Candidate by candidate: a minibinder for a glyoxalase-family protein

The target was a glyoxalase/bleomycin resistance protein/dioxygenase superfamily protein from Thalassospira, possibly one domain of it.

Target sequence: MKVTSAFPIIVTEKLSESRTFYEELGFVAVFAGDWYIHLVWPECMEVQIGLMQPDHPTQPPLFHGRTMGDGSIFGISVEDAKTAADELRAKGFEFALELRDEPWGQRHFTLLDPNGVRIDIASQDAEMSDEYAKDFLMPVEGIPA

Starting binder, our first template: MTQEEKFELAQEIFDKLMPYLKEDGIVPKEEAEKVLKEVKEELGDEEINKLIEEFIASGNYSFFSVIQFIVKIVSL

Predicted structure:
């Protein structure tokens, strides 16, 4: 199997609100229709997310469910989570998890999208605790939580 | 083409193909090729025209193949 791309699709009745959230976050719509919108991050276009109305007749019944945000985390790695937090706070985003350092070396904060999807924005620039460092088998720089 | 022009083209191709999308999630080959060939003939962009030719040669016009083709256009 050769993988050429991967992206989540949020199946939502809140198509308009979801589009606004992700565009204000920094995504841009590649195209937008009345039942599907495809978003990319302009500086890294392999970062993609789809927004889709539920129950569209061109889609198989397996895809007709609605996204349940509880239990879903979309991780976005950034160079500096503090800078990202300051910028998004200035835009009026509310944080579901305030910016914090984790013992495994991650600095992150979390937003909720209109569907309850956790948008976790992280950088790997916090100091790792001595206790965590003893148990860590393989440090992998830059990987979000 | 400028990045803005590529995004405008992306929206145009999507808008022209999606009315033909069937309940099996596929744009029929005849309609897809007609749209893509018309777009290619109106463009003067060698790199984008090459992508269009490759897409036509693939013969795969599923909804998700169309999405990924269009993402390739805006990524050039």
């Amino acid at each position: 199997m050769k993988v050429t791309s991967a992206f989540p699709i949020i199946v939502t009745e809140k198509l308009s609100e979801s589009r606004t959230f992700y565009e204000e976050l920094g995504f841009v719509a590649v195209f937008a229709g009345d039942w599907y919108i495809h978003l990319v991050w302009p500086e890294c276009m392999e970062v993609q997310i789809g927004l889709m109305q539920p129950d569209h007749p061109t889609q198989p019944p397996l895809f007709h469910g609605r996204t349940m945000g509880d239990g879903s985390i979309f991780g976005i790695s950034v160079e500096d989570a503090k800078t990202a937090a300051d910028e998004l706070r200035a835009k009026g985003f509310e944080f579901a998890l305030e910016l914090r350092d984790e013992p495994w070396g991650q600095r992150h904060f979390t937003l909720l999208d209109p569907n309850g999807v956790r948008i976790d924005i992280a950088s790997q620039d916090a100091e790792m605790s001595d206790e965590y460092a003893k148990d860590f088998l393989m440090p992998v720089e830059g990987i979000p939580a | 083409m400028t990045q803005e022009e590529k995004f405008e083209l992306a929206q145009e191709i999507f808008d022209k193909l999606m009315p033909y999308l069937k309940e099996d999630g596929i744009v029929p080959k005849e309609e897809a090729e007609k749209v893509l060939k018309e777009v290619k003939e109106e463009l003067g962009d060698e790199e984008i025209n090459k992508l269009i030719e490759e897409f036509i040669a693939s013969g795969n016009y599923s909804f998700f193949s169309v999405i990924q083709f269009i993402v390739k256009i805006v990524s050039l």

Every structure and every binding outcome you will hear about was computed, not measured, and would need experiments to confirm it.

1. The first candidate carried a single substitution, E23K, in a loop of the binder. In the template, E23 only grazed P57 and T58 of the target. With lysine there, the candidate was predicted to associate with the target far less readily than the template, so the template stayed as it was. The model could not settle on a trustworthy placement for the complex, so there were no new contacts to read. The substitution reversed a charge, but neither target neighbor is charged, and the contacts don't explain so large a drop.

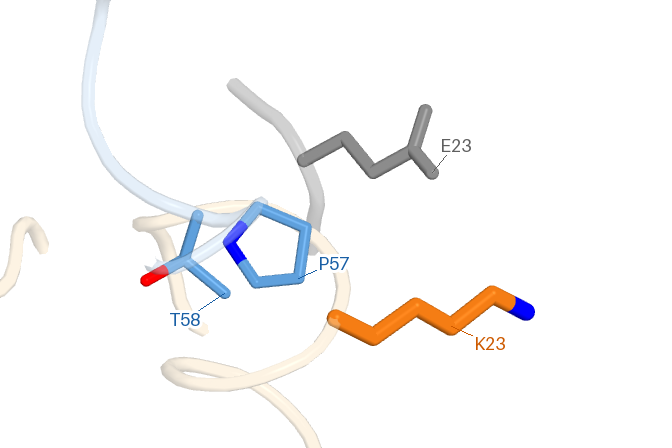
Close-up of E23K laid onto the earlier design's pose, with the old side chain in gray, the new one in orange and target residues P57 and T58 in blue. These views use one predicted model apiece and draw its polar contacts as dashes; the description keeps to bonds found in a majority of the models.

2. Next came two substitutions together, Q3F in the binder's first helix and I67V in its fourth. Q3 had only a marginal contact with target M45, while I67 touched target F31, Y36 and H38. The pair was predicted to render the binder more potent, and both changes went into the template. F3 now lay against P42 and M45 of the target, and V67 kept F31 and H38 but let go of Y36. A likely reason is that a greasy ring suits P42 and M45 better than a polar glutamine did, though the two substitutions were never separated.

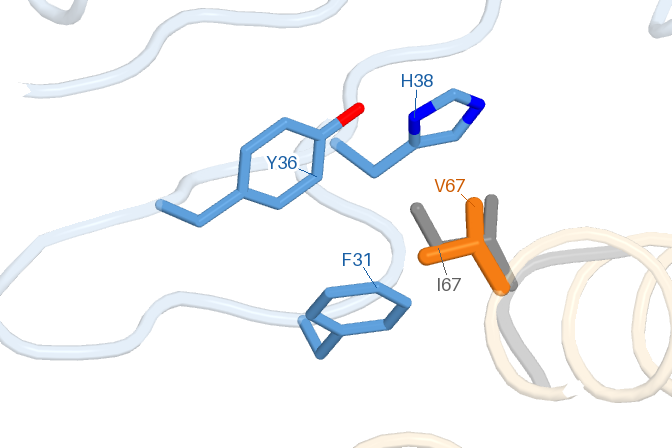
Close-up of I67V, with target residues F31, Y36 and H38.

3. The third candidate combined A10G in helix 1 with S75F near the end of helix 4. In the template, the binder's A10 touched target V30 and its S75 touched target M45. This candidate probably bound less strongly, by the model's estimate, and the template was kept. G10 had no lasting contact with the target. F75 reached V40, P42 and M45, but the binder's F3 lost P42 and M45, and its F7 lost V40. Perhaps the bulky new ring crowded out neighbors already doing that job; glycine may have contributed too.

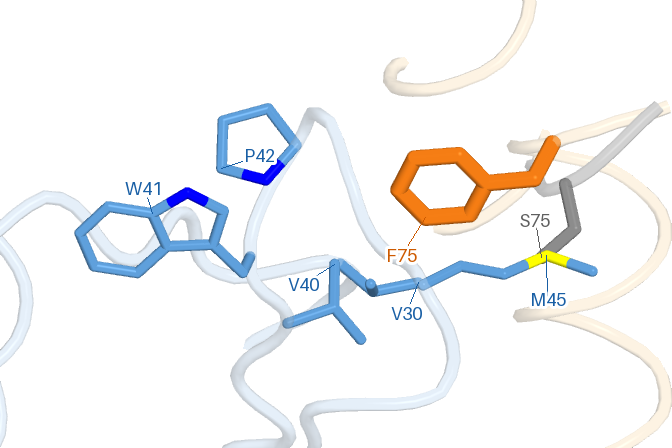
Close-up of S75F, with target residues V30, V40, W41, P42 and M45.

4. Three substitutions arrived at once here: F3A, F7W and L21R. In the template, the binder's F3 touched target P42 and M45; its F7 touched V28, A29, V30, V40 and M45; and its L21, in the loop, touched W35 and T58. Swap in all three, and the binder was predicted to end up much weaker, so none was carried forward. No reliable arrangement of the complex emerged. Trimming one aromatic, enlarging another and placing a charge beside W35 could each plausibly hurt, and this candidate alone cannot say which did.

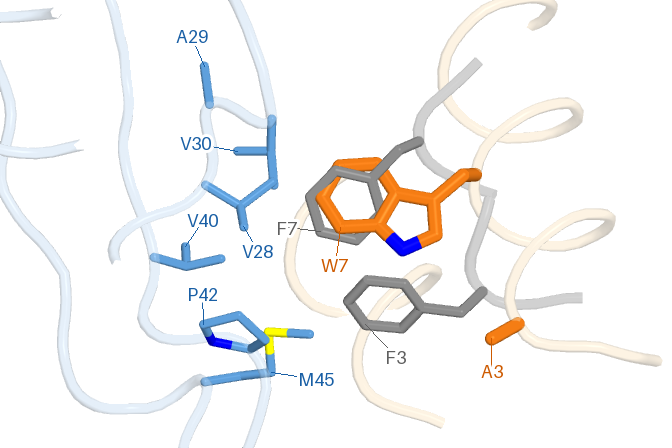
Close-up of F7W and F3A, with target residues V28, A29, V30, V40, P42 and M45.

5. This candidate took one of those substitutions by itself: F7W. The template's phenylalanine still had its five target neighbors, V28, A29, V30, V40 and M45. The bottom line on F7W was much poorer predicted binding, and the template held. W7 kept only A29. Around it, the binder's F3 lost P42, A10 lost V30, and Q11 lost its hydrogen bond to the backbone of target A32, while I70 gained V30. The likely reason is size: tryptophan seems too large for this spot, and its neighbors lost their footing as well.

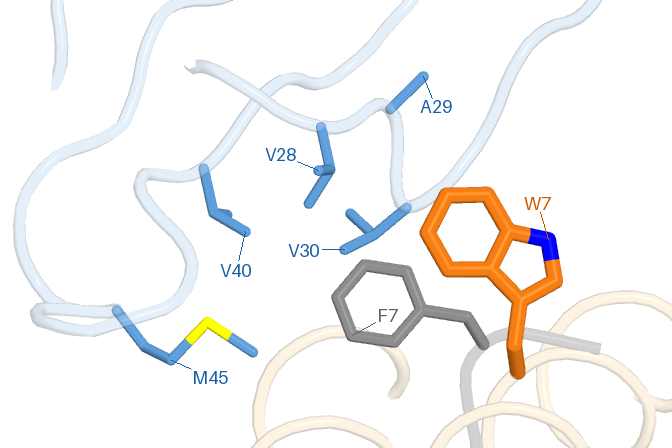
Close-up of F7W, with target residues V28, A29, V30, V40 and M45.

6. Over to helix 4 for F64S. In the template, the binder's F64 sat against F7, I9 and Y36 of the target. With F64S, the overall complex was predicted to be more loosely bound, and the phenylalanine stayed. S64 made no lasting contact with the target at all. Serine is small and polar, so it probably could not replace the greasy surface that the ring had offered to those three residues.

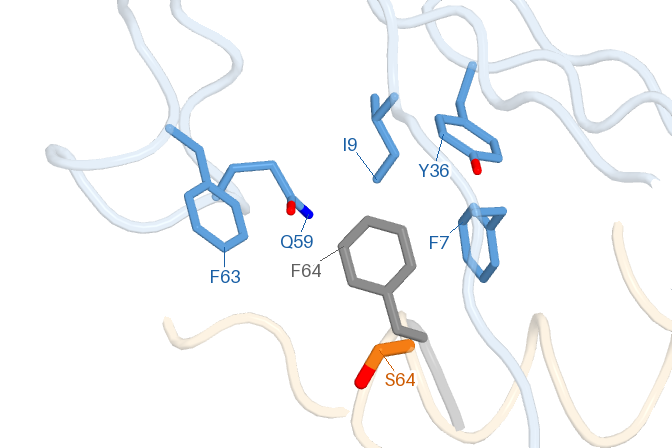
Close-up of F64S, with target residues F7, I9, Y36, Q59 and F63.

7. Back to the binder's position 7, this time with F7L. The residue being replaced was the same phenylalanine, touching V28, A29, V30, V40 and M45 of the target. Picture the target bound by this variant: it was predicted to associate more readily than the template, and L7 was carried forward. Oddly, L7 touched only V28, while the binder's F3 added V28 to its own contacts. Fewer contacts at position 7 don't explain a gain, but a smaller greasy side chain may simply fit better there.

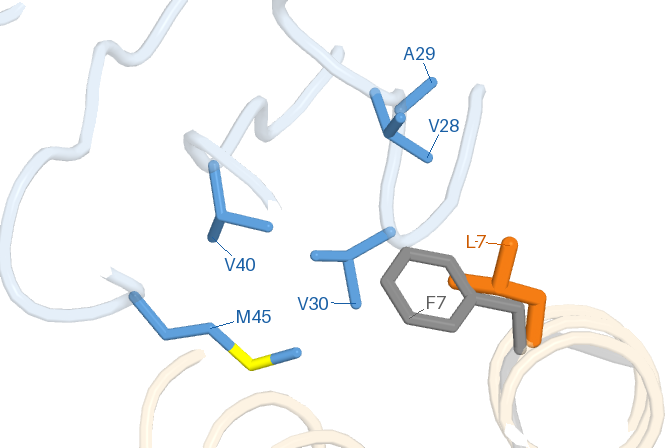
Close-up of F7L, with target residues V28, A29, V30, V40 and M45.

8. E23K came around again, now on the updated template. E23 still only brushed P57 and T58 of the target. The substitution was predicted to render the binder less potent, this time by a plain margin rather than a large one, and E23 remained. K23 brushed the same two residues just as lightly. With the contacts unchanged, they offer no explanation; all we can say is that the reversed charge was disfavored on both templates.

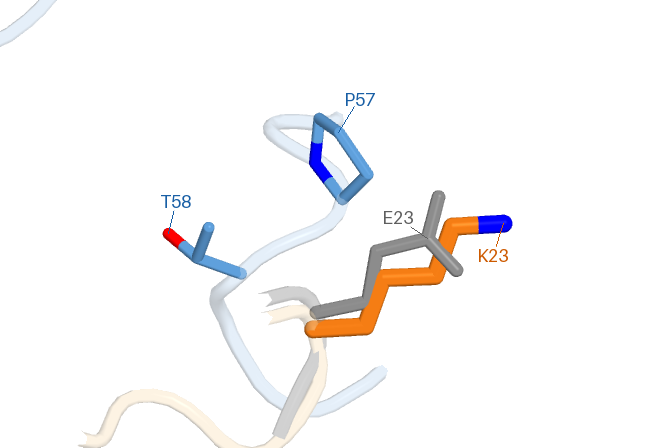
Close-up of E23K, with target residues P57 and T58.

9. Three helix 1 substitutions made up this candidate: F3K, L7M and F14Y. In the template, the binder's F3 touched target V28, P42 and M45, its L7 touched V28, and its F14 touched F31 and G33. The triple variant probably bound less strongly, according to the prediction, and the template did not change. K3 kept only M45, M7 moved from V28 to V30, and Y14 kept F31 but lost G33. A charged lysine among greasy residues is one plausible culprit, but the three changes cannot be told apart.

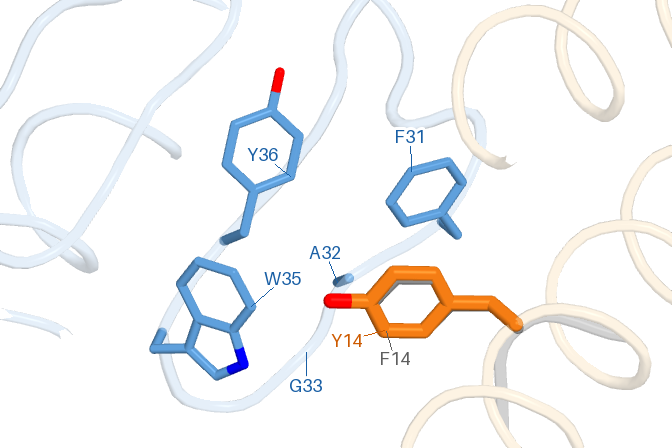
Close-up of F14Y, with target residues F31, A32, G33, W35 and Y36.

10. The next candidate was K40Q, in helix 2. K40 had no lasting contact with the target in the template. Swap in glutamine, and the binder was predicted to behave much like the template, so the lysine was simply kept. Q40 had no lasting contact either. Removing a positive charge this far from the target seems to have mattered little.

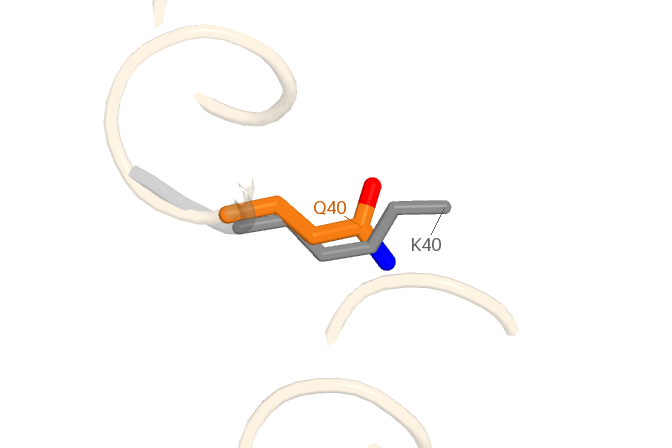
Close-up of K40Q, with no target residue close enough to be drawn.

11. Now the binder's position 63, in helix 4, with F63H. The template's phenylalanine sat against W35 and Y36 of the target. The bottom line on F63H was much poorer predicted binding, and F63 stayed. H63 still touched both W35 and Y36. Elsewhere, the binder's A10 lost V30 and its F64 lost target F7, while L7 gained V30. Since the direct contacts survived, the likelier problem is polarity: histidine's ring is less greasy than the one it replaced.

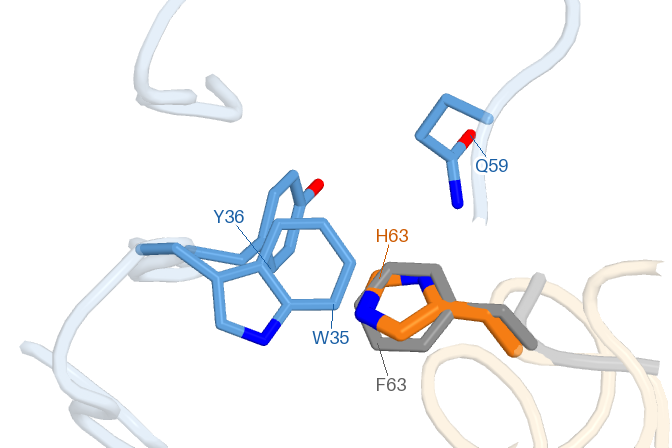
Close-up of F63H, with target residues W35, Y36 and Q59.

12. Another triple: K22G in the loop, with Q68D and I70L in helix 4. In the template, the binder's K22 grazed target T58, its Q68 hydrogen-bonded to S5, and its I70 touched F31. With these substitutions, the overall complex was predicted to be more tightly bound, and all three joined the template. Yet G22 still only grazed T58, D68 kept just a faint contact with S5, and L70 kept F31. The binder's L21 also lost W35, and V74 lost M45. The contacts don't explain the gain, and nothing here shows which substitution brought it.

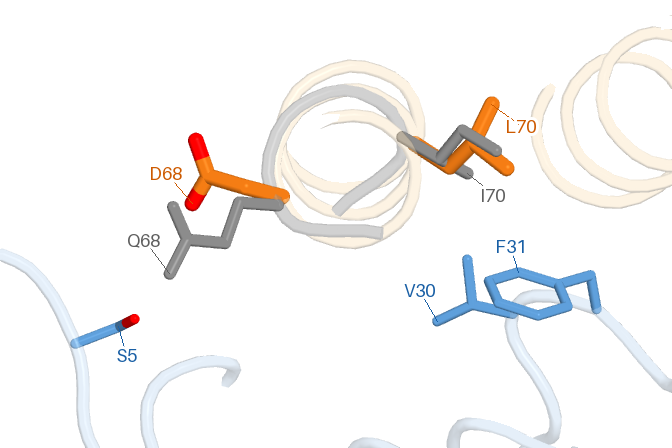
Close-up of I70L and Q68D, with target residues S5, V30 and F31.

13. Position 63 again, with F63Y. The binder's phenylalanine was touching W35 and Y36 of the target, as before. Picture the target bound by the tyrosine variant: it was predicted to associate less readily than the template, so F63 was retained. Y63 touched the same two residues. Tyrosine keeps the aromatic ring and adds a hydroxyl, so the cost probably lies in that extra polarity, in line with the histidine result.

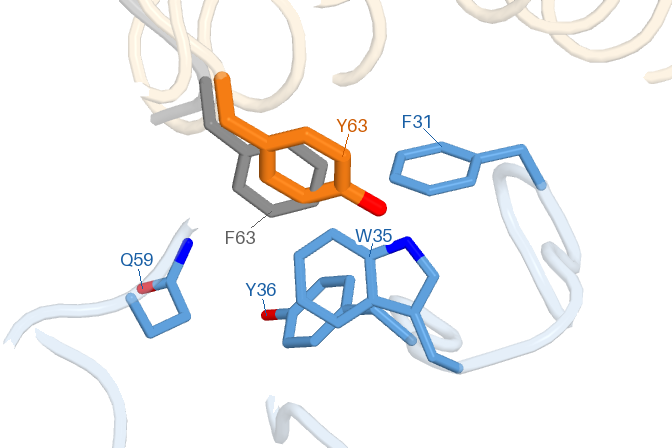
Close-up of F63Y, with target residues F31, W35, Y36 and Q59.

14. This candidate carried Q11F, in helix 1. The binder's Q11 touched target F31 and, through its side chain, hydrogen-bonded to the backbone of target A32. The substitution was predicted to render the binder far less potent, and the glutamine was kept. F11 actually touched more of the target: A29, V30, F31 and A32. But the hydrogen bond was gone, and the binder's A10 lost V30. Phenylalanine's side chain cannot form that kind of bond, and the added greasy contact probably did not make up for it.

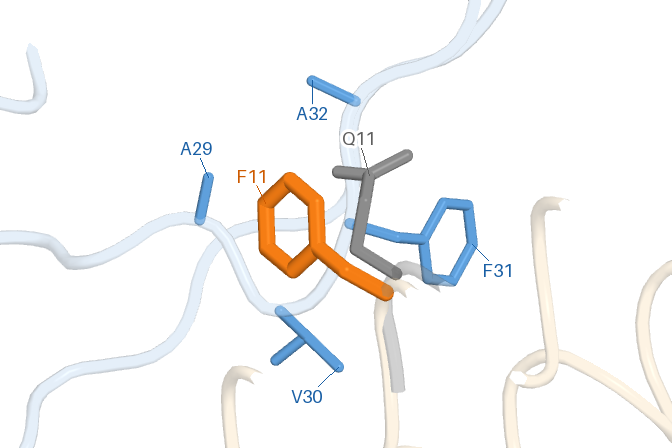
Close-up of Q11F, with target residues A29, V30, F31 and A32.

15. Here we had F3L and E8A in helix 1, plus V66I in helix 4. In the template, the binder's F3 touched target V28, P42 and M45, while E8 and V66 had no lasting contact with the target. The triple variant probably bound about as strongly as the template, by the model's estimate, and the template was left alone. L3 kept only M45, A8 and I66 remained out of contact, and the binder's V71 gained Q48. Leucine is still greasy, which may be why the narrower contact at position 3 cost so little.

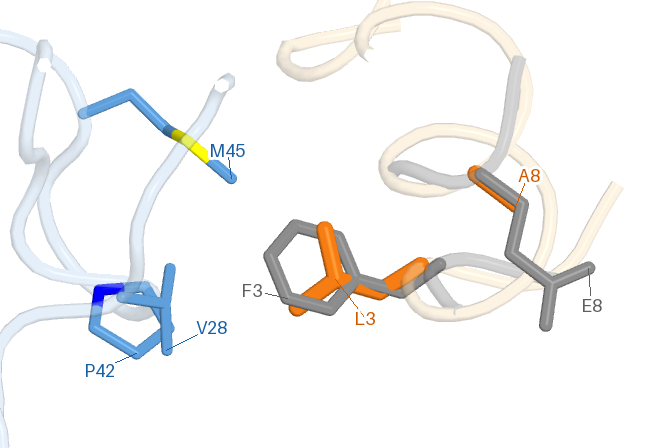
Close-up of F3L and E8A, with target residues V28, P42 and M45.

16. This candidate joined A10F in helix 1 with V67T and S75I in helix 4. In the template, the binder's A10 touched target V30, its V67 touched F31 and H38, and its S75 just reached M45. Swap in all three, and the binder was predicted to end up much weaker; none was adopted. The model gave no dependable picture of the new contacts. A large ring in place of a small alanine, or a polar threonine in place of valine, could be to blame, but the substitutions were not isolated.

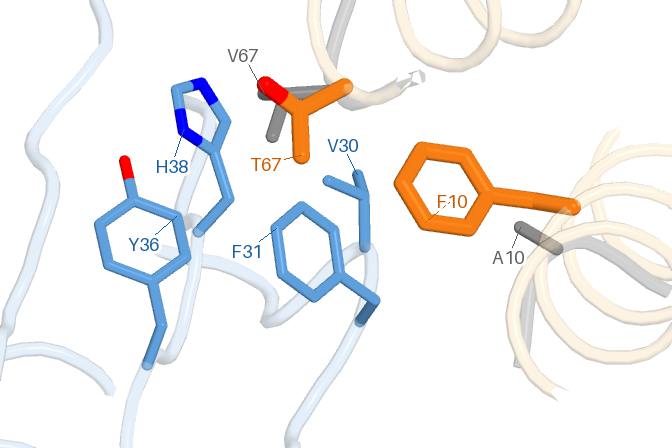
Close-up of A10F and V67T, with target residues V30, F31, Y36 and H38.

17. Three interface positions changed together: Q11V, F63I and L70K. In the template, the binder's Q11 touched target F31 and hydrogen-bonded to the backbone of A32, its F63 touched W35 and Y36, and its L70 touched F31. The bottom line on this trio was much poorer predicted binding, and the template stood. Again, the model was unsure how the partners would sit together. The variant gave up a hydrogen-bonding side chain and an aromatic ring and put a charge near F31; any of these might have hurt.

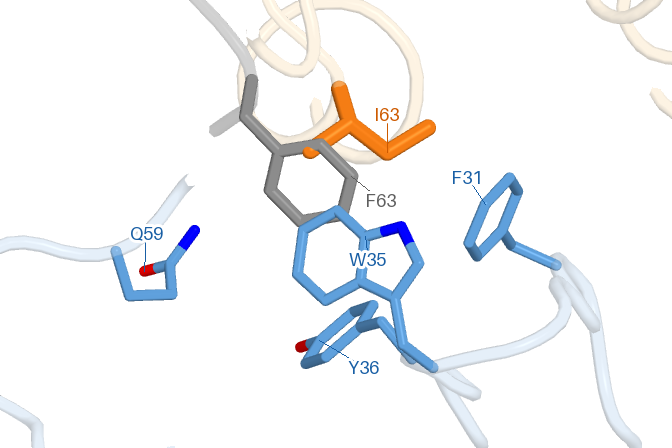
Close-up of F63I, with target residues F31, W35, Y36 and Q59.

18. This candidate paired A10M in helix 1 with E23D in the loop. The binder's A10 touched target V30, and its E23 grazed P57 and T58. With both substitutions, the overall complex was predicted to be more loosely bound, and the template kept A10 and E23. M10 still touched V30, D23 still grazed the same pair, and the binder's L21 even gained W35. The contacts don't explain the loss. Methionine's extra bulk is one possibility, but the two changes were not separated.

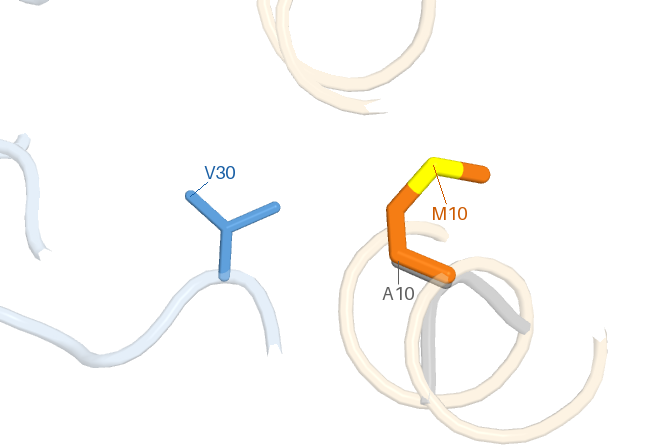
Close-up of A10M, with target residue V30.

So the best design overall was the template set by the twelfth candidate. It differed from the start by Q3F, F7L, K22G, I67V, Q68D and I70L, and was predicted to bind far better than the starting binder.

Final binder sequence: MTFEEKLELAQEIFDKLMPYLGEDGIVPKEEAEKVLKEVKEELGDEEINKLIEEFIASGNYSFFSVVDFLVKIVSL

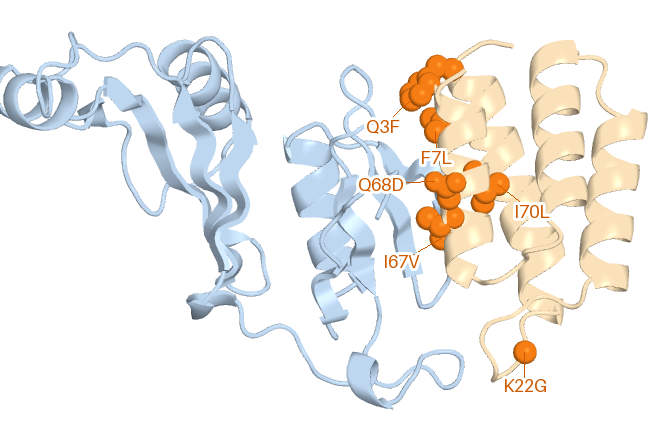
The whole final complex, with the target in pale blue, the binder in pale orange, and the side chains that differ from the start as orange spheres.

What does this target want from a binder? The predictions favor two helices, the first and the fourth, offering mostly greasy side chains to a largely greasy surface. On helix 1, position 3 seems to want a nonpolar residue facing V28, P42 and M45 of the target: phenylalanine served well, and leucine was tolerated alongside two other changes. Position 7 favored leucine over phenylalanine, and phenylalanine over tryptophan, so avoid bulk there. Position 10, beside target V30, is best left as alanine; glycine, phenylalanine and methionine all appeared in weaker candidates, though always with other changes.

Position 11 is the polar exception. Keep the glutamine, whose side chain reaches the backbone of target A32; phenylalanine alone was costly despite touching more of the target. F14, against target F31 and G33, is also worth keeping, though its only substitution came in a group.

On helix 4, position 63 wants phenylalanine against target W35 and Y36, since both histidine and tyrosine, each tested alone, did worse. Position 64 wants a large greasy side chain for target F7, I9 and Y36, not serine. Valine at 67 and leucine at 70, both near target F31, belong to the best design, but neither was tested alone.

In the loop, keep E23: lysine was disfavored twice, for reasons the contacts don't reveal. G22 and D68 came in with a successful group, so their individual value is unknown. Above all, the predictions advise against judging a substitution by how much it touches: F7L touched less and was predicted to bind better, while Q11F touched more and was predicted to bind far worse.